The binder covers a largely helical surface on an HTH hxlR-type domain-containing protein from Actinomycetes, where exposed aliphatic and aromatic side chains lie among charged ones. The binder is a 73-residue minibinder with three helices. Every structure here is modelled, and every effect on binding is a judgement from how the predicted interface scores, with nothing measured.

Target sequence: MTRSRAQDPNVCGVTAAIAVIDGKWKTILLWLLESSPHRPGELRRRLPGLTEKVLTQTLREMETDGLVHREVHDVRPLKTVYSLTAFGRELSEALAPVSDWGHRCLEKLAESQPVS

Starting binder sequence: SENDMRLFIFLLLRKMRDSRAGRRWMDKYIRFVGETAPLEERTRRRKIREFLREVERVALAYIRRKRRAAARR

Backbone model:
Amino acid sequence: MTRSRAQDPNVCGVTAAIAVIDGKWKTILLWLLESSPHRPGELRRRLPGLTEKVLTQTLREMETDGLVHREVHDVRPLKTVYSLTAFGRELSEALAPVSDWGHRCLEKLAESQPVS
Amino acid sequence: SENDMRLFIFLLLRKMRDSRAGRRWMDKYIRFVGETAPLEERTRRRKIREFLREVERVALAYIRRKRRAAARR
């Protein structure tokens, strides 16, 4: 099946959210694209261990999942820019309460554990 | 798993994103991911675990600072 997990009606929303950000780079790309659109070269410079092949594959996966939009400016040489879609921004916002809960959990565990 | 630890790191730092410490540590995390990406899996997992422990300490300090500020309001 070539359809993204986010578009599969039989996939639980939590499972879909985890699947679409799984891996080394997707959460970081989500973070970078939250602040501004980026060209591929800018993303590669921010991520020194990321090859163009892996970057392209990862962005394609995120595009398939509806998280990023690829815009090609038809000016002299093709200029490609990636940005978050509205759906991608919705995912970013959906992570906030999970982050909040994680911080509260960390605090509770620190209170109940012996200091090393 | 390795990816679970990456998600935890990201989520902890995301809540701190409006703070100077959070932005600094996200930059550190980005560099860390790039530097560790080519490493052997066992070595990379160990380094990620160590990085997560650092982020947990930073997150706890952030939580405690926010709590003290809220109590003064």

The first design puts phenylalanine in place of the binder's Leu7, in helix 1, and is predicted to boost binding. Leucine rests against target Ile21. The ring keeps that contact and extends to Thr27 and Leu95, although binder Leu11 lets go of Leu95. A larger, flat hydrophobic group seems to fill this patch more completely. The design becomes the incumbent, and Phe7 is carried forward.

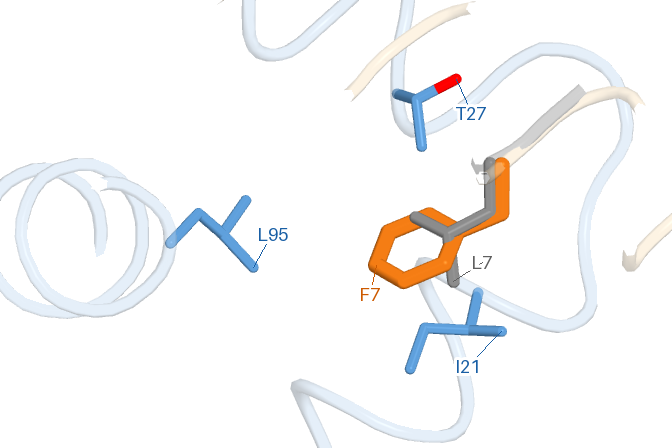
Phenylalanine in place of Leu7 beside target Ile21, Thr27 and Leu95, with the old side chain gray, the new one orange and target residues blue. Only one of the repeated predictions is pictured each time, with dashes for its possible hydrogen bonds; the text follows the consensus of the predictions, so the two can differ.

With glutamine in place of Phe8 and serine in place of Leu12, both in helix 1, the design is expected to be a much weaker binder. Phe8 lies over target Gly102, while Leu12 touches Leu106 and has a backbone hydrogen bond with His103. The polar replacements only graze Ser99 and His103, respectively. Lost hydrophobic cover is a likely cause, though the blame cannot be divided between the changes.

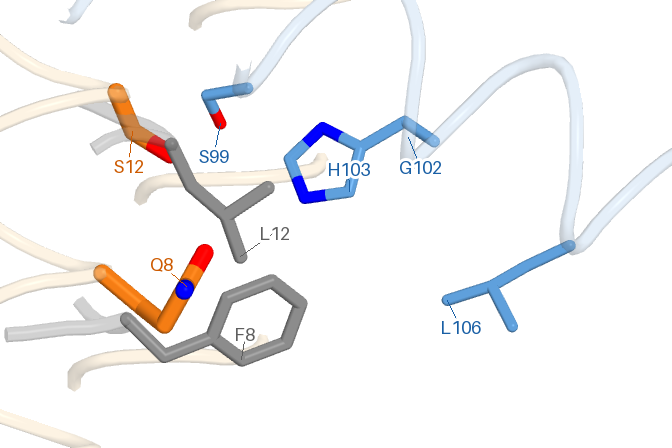
Glutamine in place of Phe8 and serine in place of Leu12, with target Ser99, Gly102, His103 and Leu106.

Aspartate in place of Leu12, on its own, is predicted to diminish binding sharply. The Leu106 contact and the hydrogen bond with His103 disappear, and the aspartate merely brushes target Ser99. A short, charged side chain is costly to bury and probably cannot stand in for leucine on this nonpolar surface.

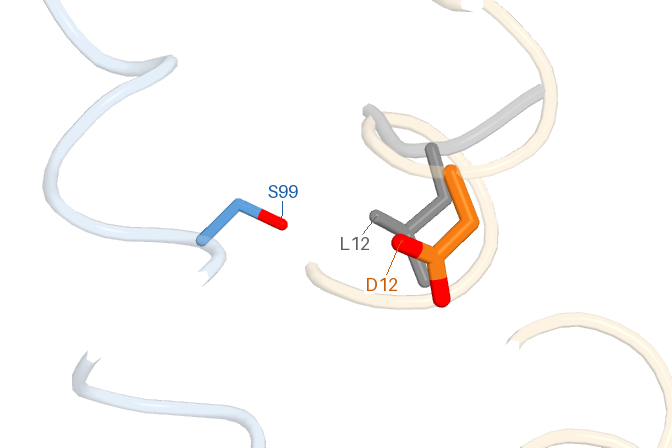
Aspartate in place of Leu12 near target Ser99, with the old binder laid onto the new pose.

Isoleucine in place of Lys15, also in helix 1, gives what is expected to be a far weaker binder. The incumbent's lysine lies along target Asp100 and His103 and forms a salt bridge with Asp100. The variant cannot be placed reliably on the target, so its contacts are unknown. Losing the charge pair may contribute, as may setting a branched, greasy group against polar neighbours.

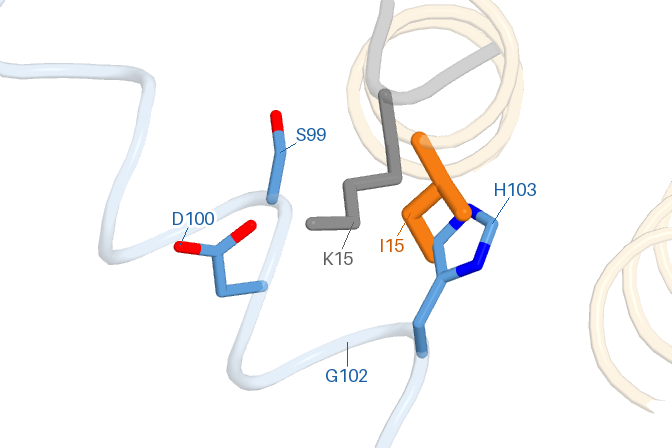
Isoleucine in place of Lys15, laid onto the earlier design's pose, with target Ser99, Asp100, Gly102 and His103.

Glutamine in place of Lys15 is predicted to diminish binding. It stays against target Asp100 and His103 and adds Ser99, but the salt bridge becomes a neutral hydrogen bond, and binder Met16 loses touch with His103. The amide appears to fit while offering Asp100 less than a positive charge does.

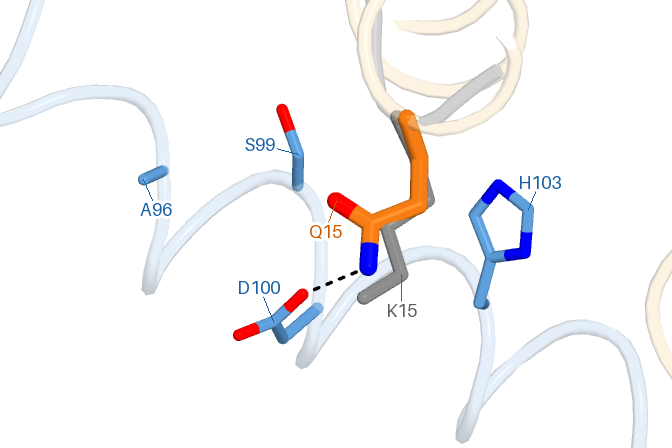
Glutamine in place of Lys15, with target Ala96, Ser99, Asp100 and His103.

Arginine in place of Asn3, near the start of helix 1, leaves predicted binding about the same. Asparagine hydrogen-bonds to the backbone of target Asp22, whereas arginine forms a salt bridge with its side chain. Elsewhere, binder Phe7 loses Leu95 and binder Arg67 loses its bridge to Glu111. The gain and the losses may cancel, and the incumbent keeps Asn3.

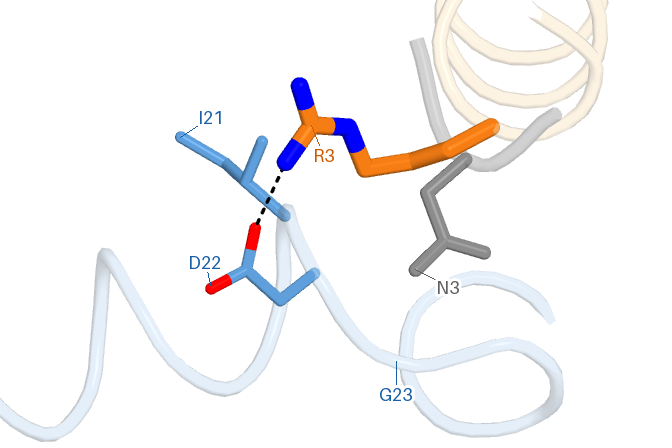
Arginine in place of Asn3, with target Ile21, Asp22 and Gly23.

In helix 2, isoleucine in place of Tyr29 together with phenylalanine in place of Val33 is expected to make a much weaker binder. In the incumbent both positions meet target Ile28, and Val33 also meets Trp25. No dependable arrangement emerges for the variant. Shrinking one side chain and enlarging the other may spoil the fit around Ile28, but either change alone could be responsible.

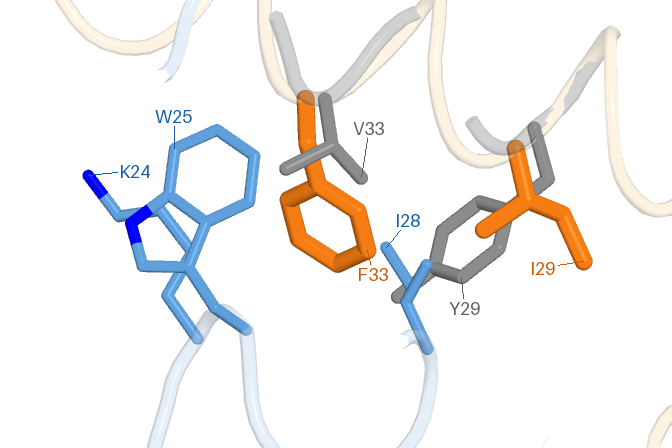
Isoleucine in place of Tyr29 and phenylalanine in place of Val33, laid onto the earlier design's pose, with target Lys24, Trp25 and Ile28.

Histidine in place of Phe10, in helix 1, is predicted to diminish binding greatly. The phenyl ring sits among target Thr27, Trp31 and Leu95, and with histidine the complex becomes too uncertain to read. The smaller, more polar ring is presumably a poor match for this mostly hydrophobic site.

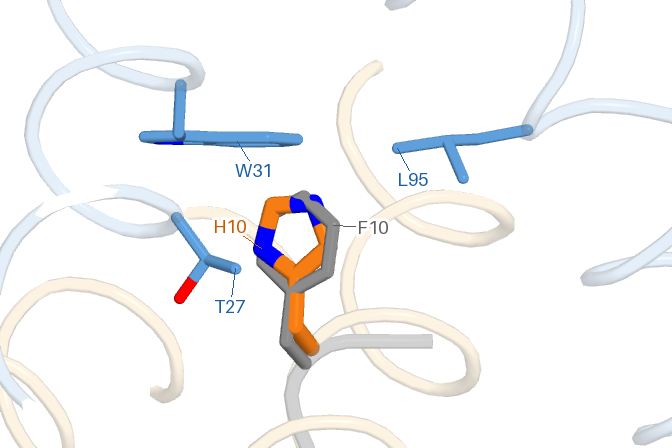
Histidine in place of Phe10, with target Thr27, Trp31 and Leu95.

A far weaker binder is expected from tryptophan in place of Phe7. The indole keeps target Ile21 and Leu95 and reaches Ile18, but gives up Thr27, and binder Asn3 loses its hydrogen bond to the Asp22 backbone. These shifts hardly explain so large a drop. Taken with the leucine result, they suggest a site that suits phenylalanine's size and shape.

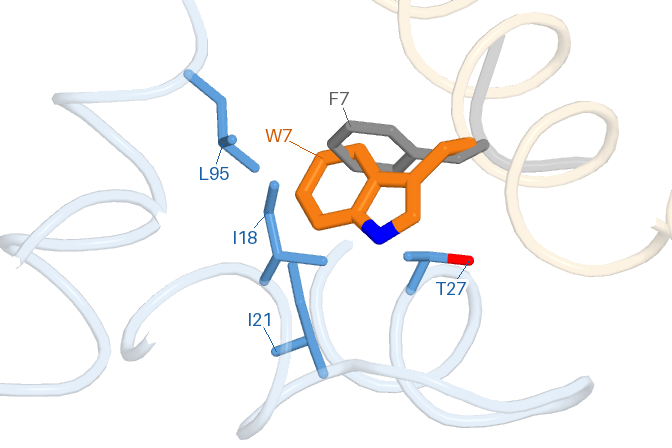
Tryptophan in place of Phe7, with target Ile18, Ile21, Thr27 and Leu95.

Tyrosine in place of Ile30, in helix 2, is predicted to diminish binding severely. Isoleucine nestles among target Ile28, Leu32, Arg46 and Leu47, while the tyrosine variant finds no convincing position on the target. A long, rigid ring with a hydroxyl tip may be too much for that recess.

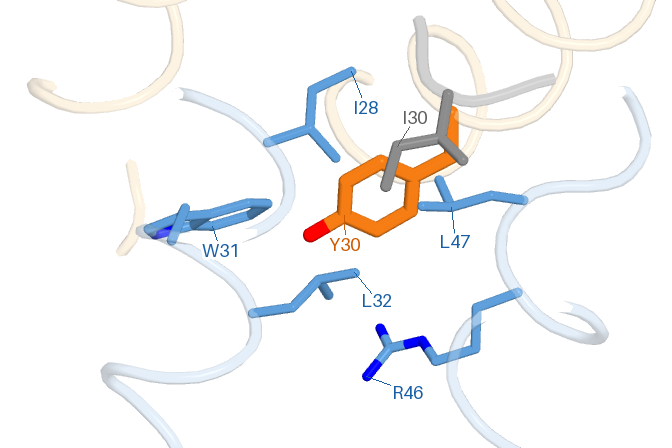
Tyrosine in place of Ile30, with target Ile28, Trp31, Leu32, Arg46 and Leu47.

With glutamate in place of Lys15, the design is expected to be a weaker binder. The side chain still lies along target Asp100 and His103, but a negative charge now sits near Asp100, so repulsion plausibly replaces attraction. Isoleucine fares worse still, which suggests that charge is only part of what matters here.

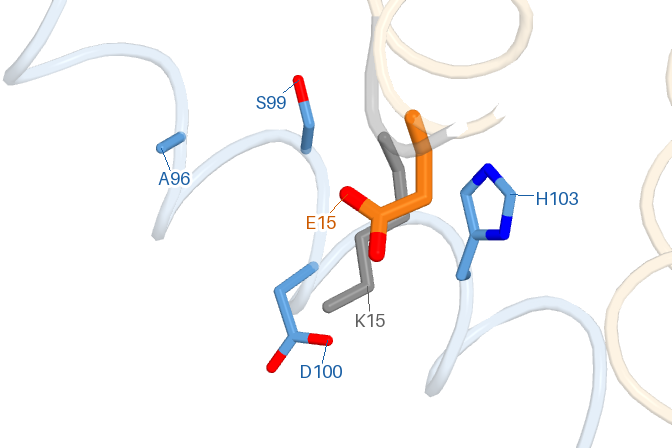
Glutamate in place of Lys15, with target Ala96, Ser99, Asp100 and His103.

Tyrosine in place of Phe10 makes little difference to predicted binding. It preserves the contacts with target Thr27, Trp31 and Leu95. Given the histidine result, the site seems to need a six-membered aromatic ring and to tolerate a hydroxyl without rewarding it. Phe10 stays.

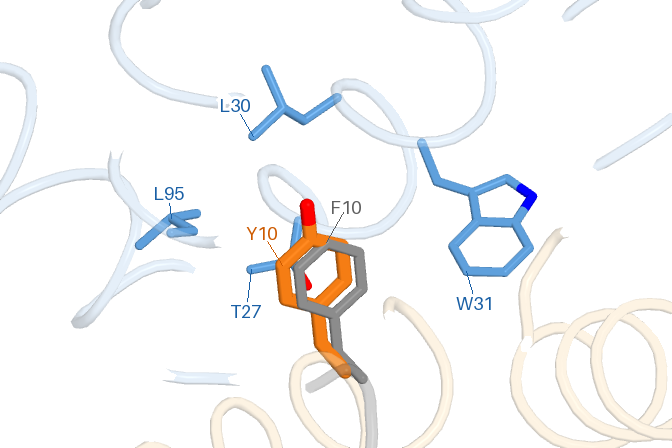
Tyrosine in place of Phe10, with target Thr27, Leu30, Trp31 and Leu95.

Glycine in place of Phe7, combined with glutamine in place of Arg17, is predicted to diminish binding steeply. Glycine removes the ring that covers target Ile21, Thr27 and Leu95. Arg17, in the loop after helix 1, leans on target Trp31 and forms a salt bridge with Glu34, which glutamine cannot reproduce. The variant's placement is unresolved, and either loss could account for that.

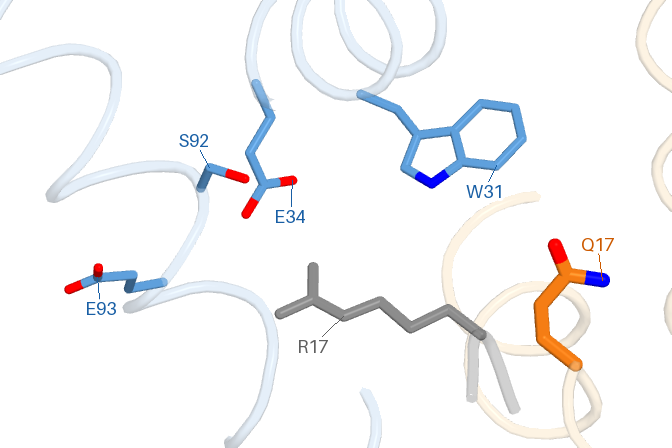
Glutamine in place of Arg17, with target Trp31, Glu34, Ser92 and Glu93.

The design with serine in place of Gly34 and aspartate in place of Glu56 is expected to be a much weaker binder. Gly34, in helix 2, only skims target Trp25 and Gly49, while Glu56, in helix 3, lies against Leu106. No trustworthy complex is available for the variant. Serine might crowd a close approach, or the shorter acid might fall short of Leu106, but the old contacts do not settle it.

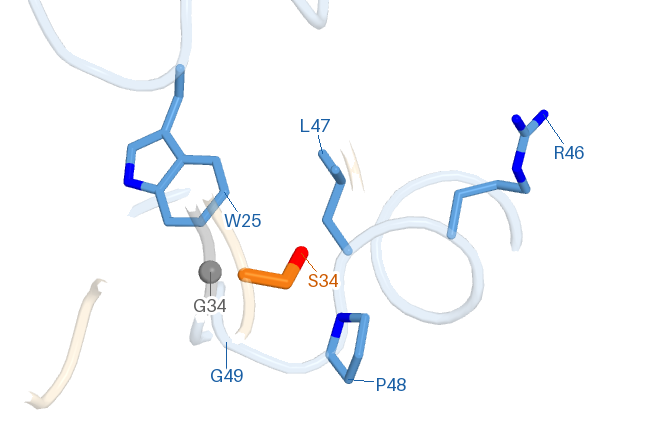
Serine in place of Gly34, with target Trp25, Arg46, Leu47, Pro48 and Gly49.

Lysine in place of Leu13 with tryptophan in place of Leu60 is predicted to diminish binding heavily. Leu13, in helix 1, has no consistent contact with the target, while Leu60, in helix 3, meets target Leu106 and Ala110. How the variant would sit is unclear. Lysine could disturb the binder's own packing, or the bulky indole could push helix 3 away.

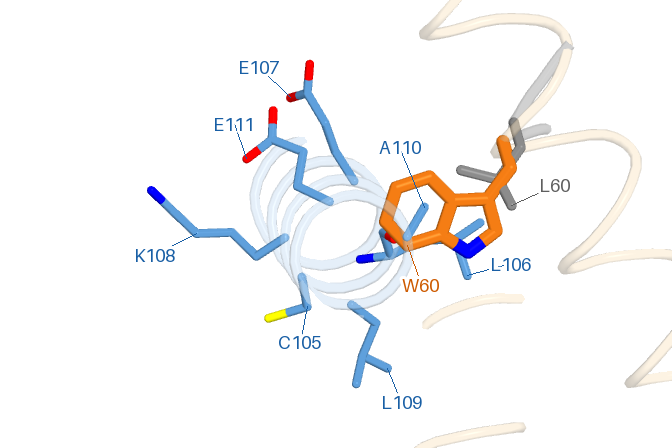
Tryptophan in place of Leu60, laid onto the earlier design's pose, with target Cys105 through Glu111, including Leu106 and Ala110.

Glycine in place of Lys15 together with glutamate in place of Ala37 is expected to give a far stronger binder. Glycine abandons the salt bridge with target Asp100 and only grazes Ser99 and His103. In helix 2, where alanine scarcely reaches target Lys24, glutamate forms a salt bridge with it and lies against Trp25 and Gly49. Binder Leu12 also settles against His103, while Phe7 and Phe10 lose Leu95.

The new charge pair is an attractive explanation, since the binder's Arg6 and Arg44 both put positive charge near Lys24. Neither change is tested alone, however, so glycine could be helping or merely tolerated. Both changes are carried forward into the new incumbent.

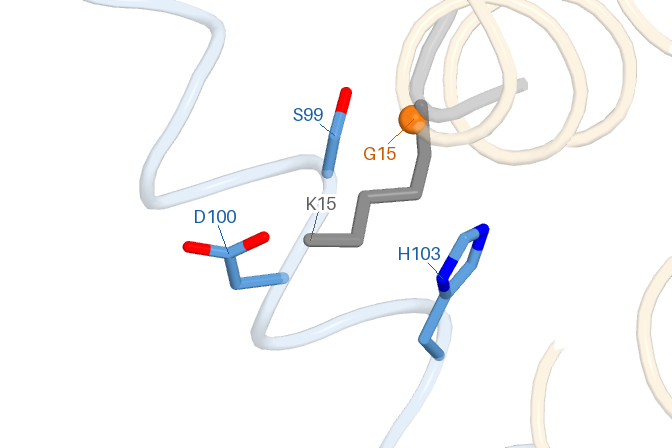
Glycine in place of Lys15, with target Ser99, Asp100 and His103.

This design, carrying Phe7, Gly15 and Glu37, is the best overall. It is expected to be a far stronger binder than the starting design, and its interface is modelled with confidence.

Final binder sequence: SENDMRFFIFLLLRGMRDSRAGRRWMDKYIRFVGETEPLEERTRRRKIREFLREVERVALAYIRRKRRAAARR

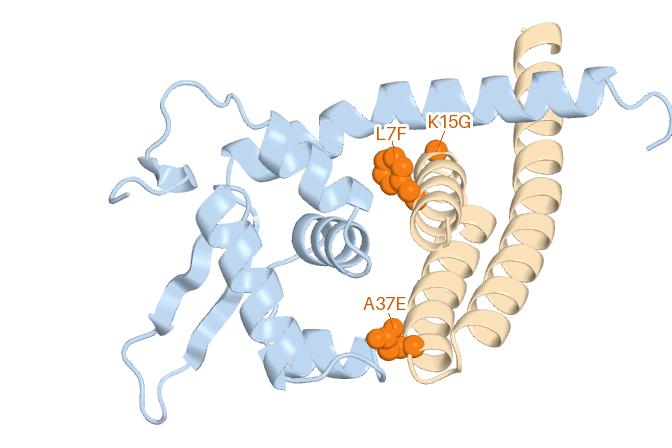
The final complex, with the target pale blue, the binder pale orange and the side chains that differ from the start as orange spheres.

For this target, the predictions favor well-fitted hydrophobic side chains at the heart of the interface. Binder position 7 does best with phenylalanine against target Ile21 and Thr27, position 10 with phenylalanine or tyrosine against Thr27 and Trp31, position 12 with leucine by His103 and Leu106, and position 30 with isoleucine by Ile28 and Leu47. The binder's Phe8, Arg17, Tyr29, Val33, Gly34, Glu56 and Leu60 seem worth keeping, though each is changed only in a pair.

Around that core, the predictions favor glutamate at binder position 37, facing target Lys24, in combination with glycine at 15. With alanine at 37, lysine at 15 outperforms glutamine, glutamate and isoleucine, while position 3 accepts asparagine or arginine. The predictions argue against oversized rings at 7 and 30, histidine at 10 and an acid at 12.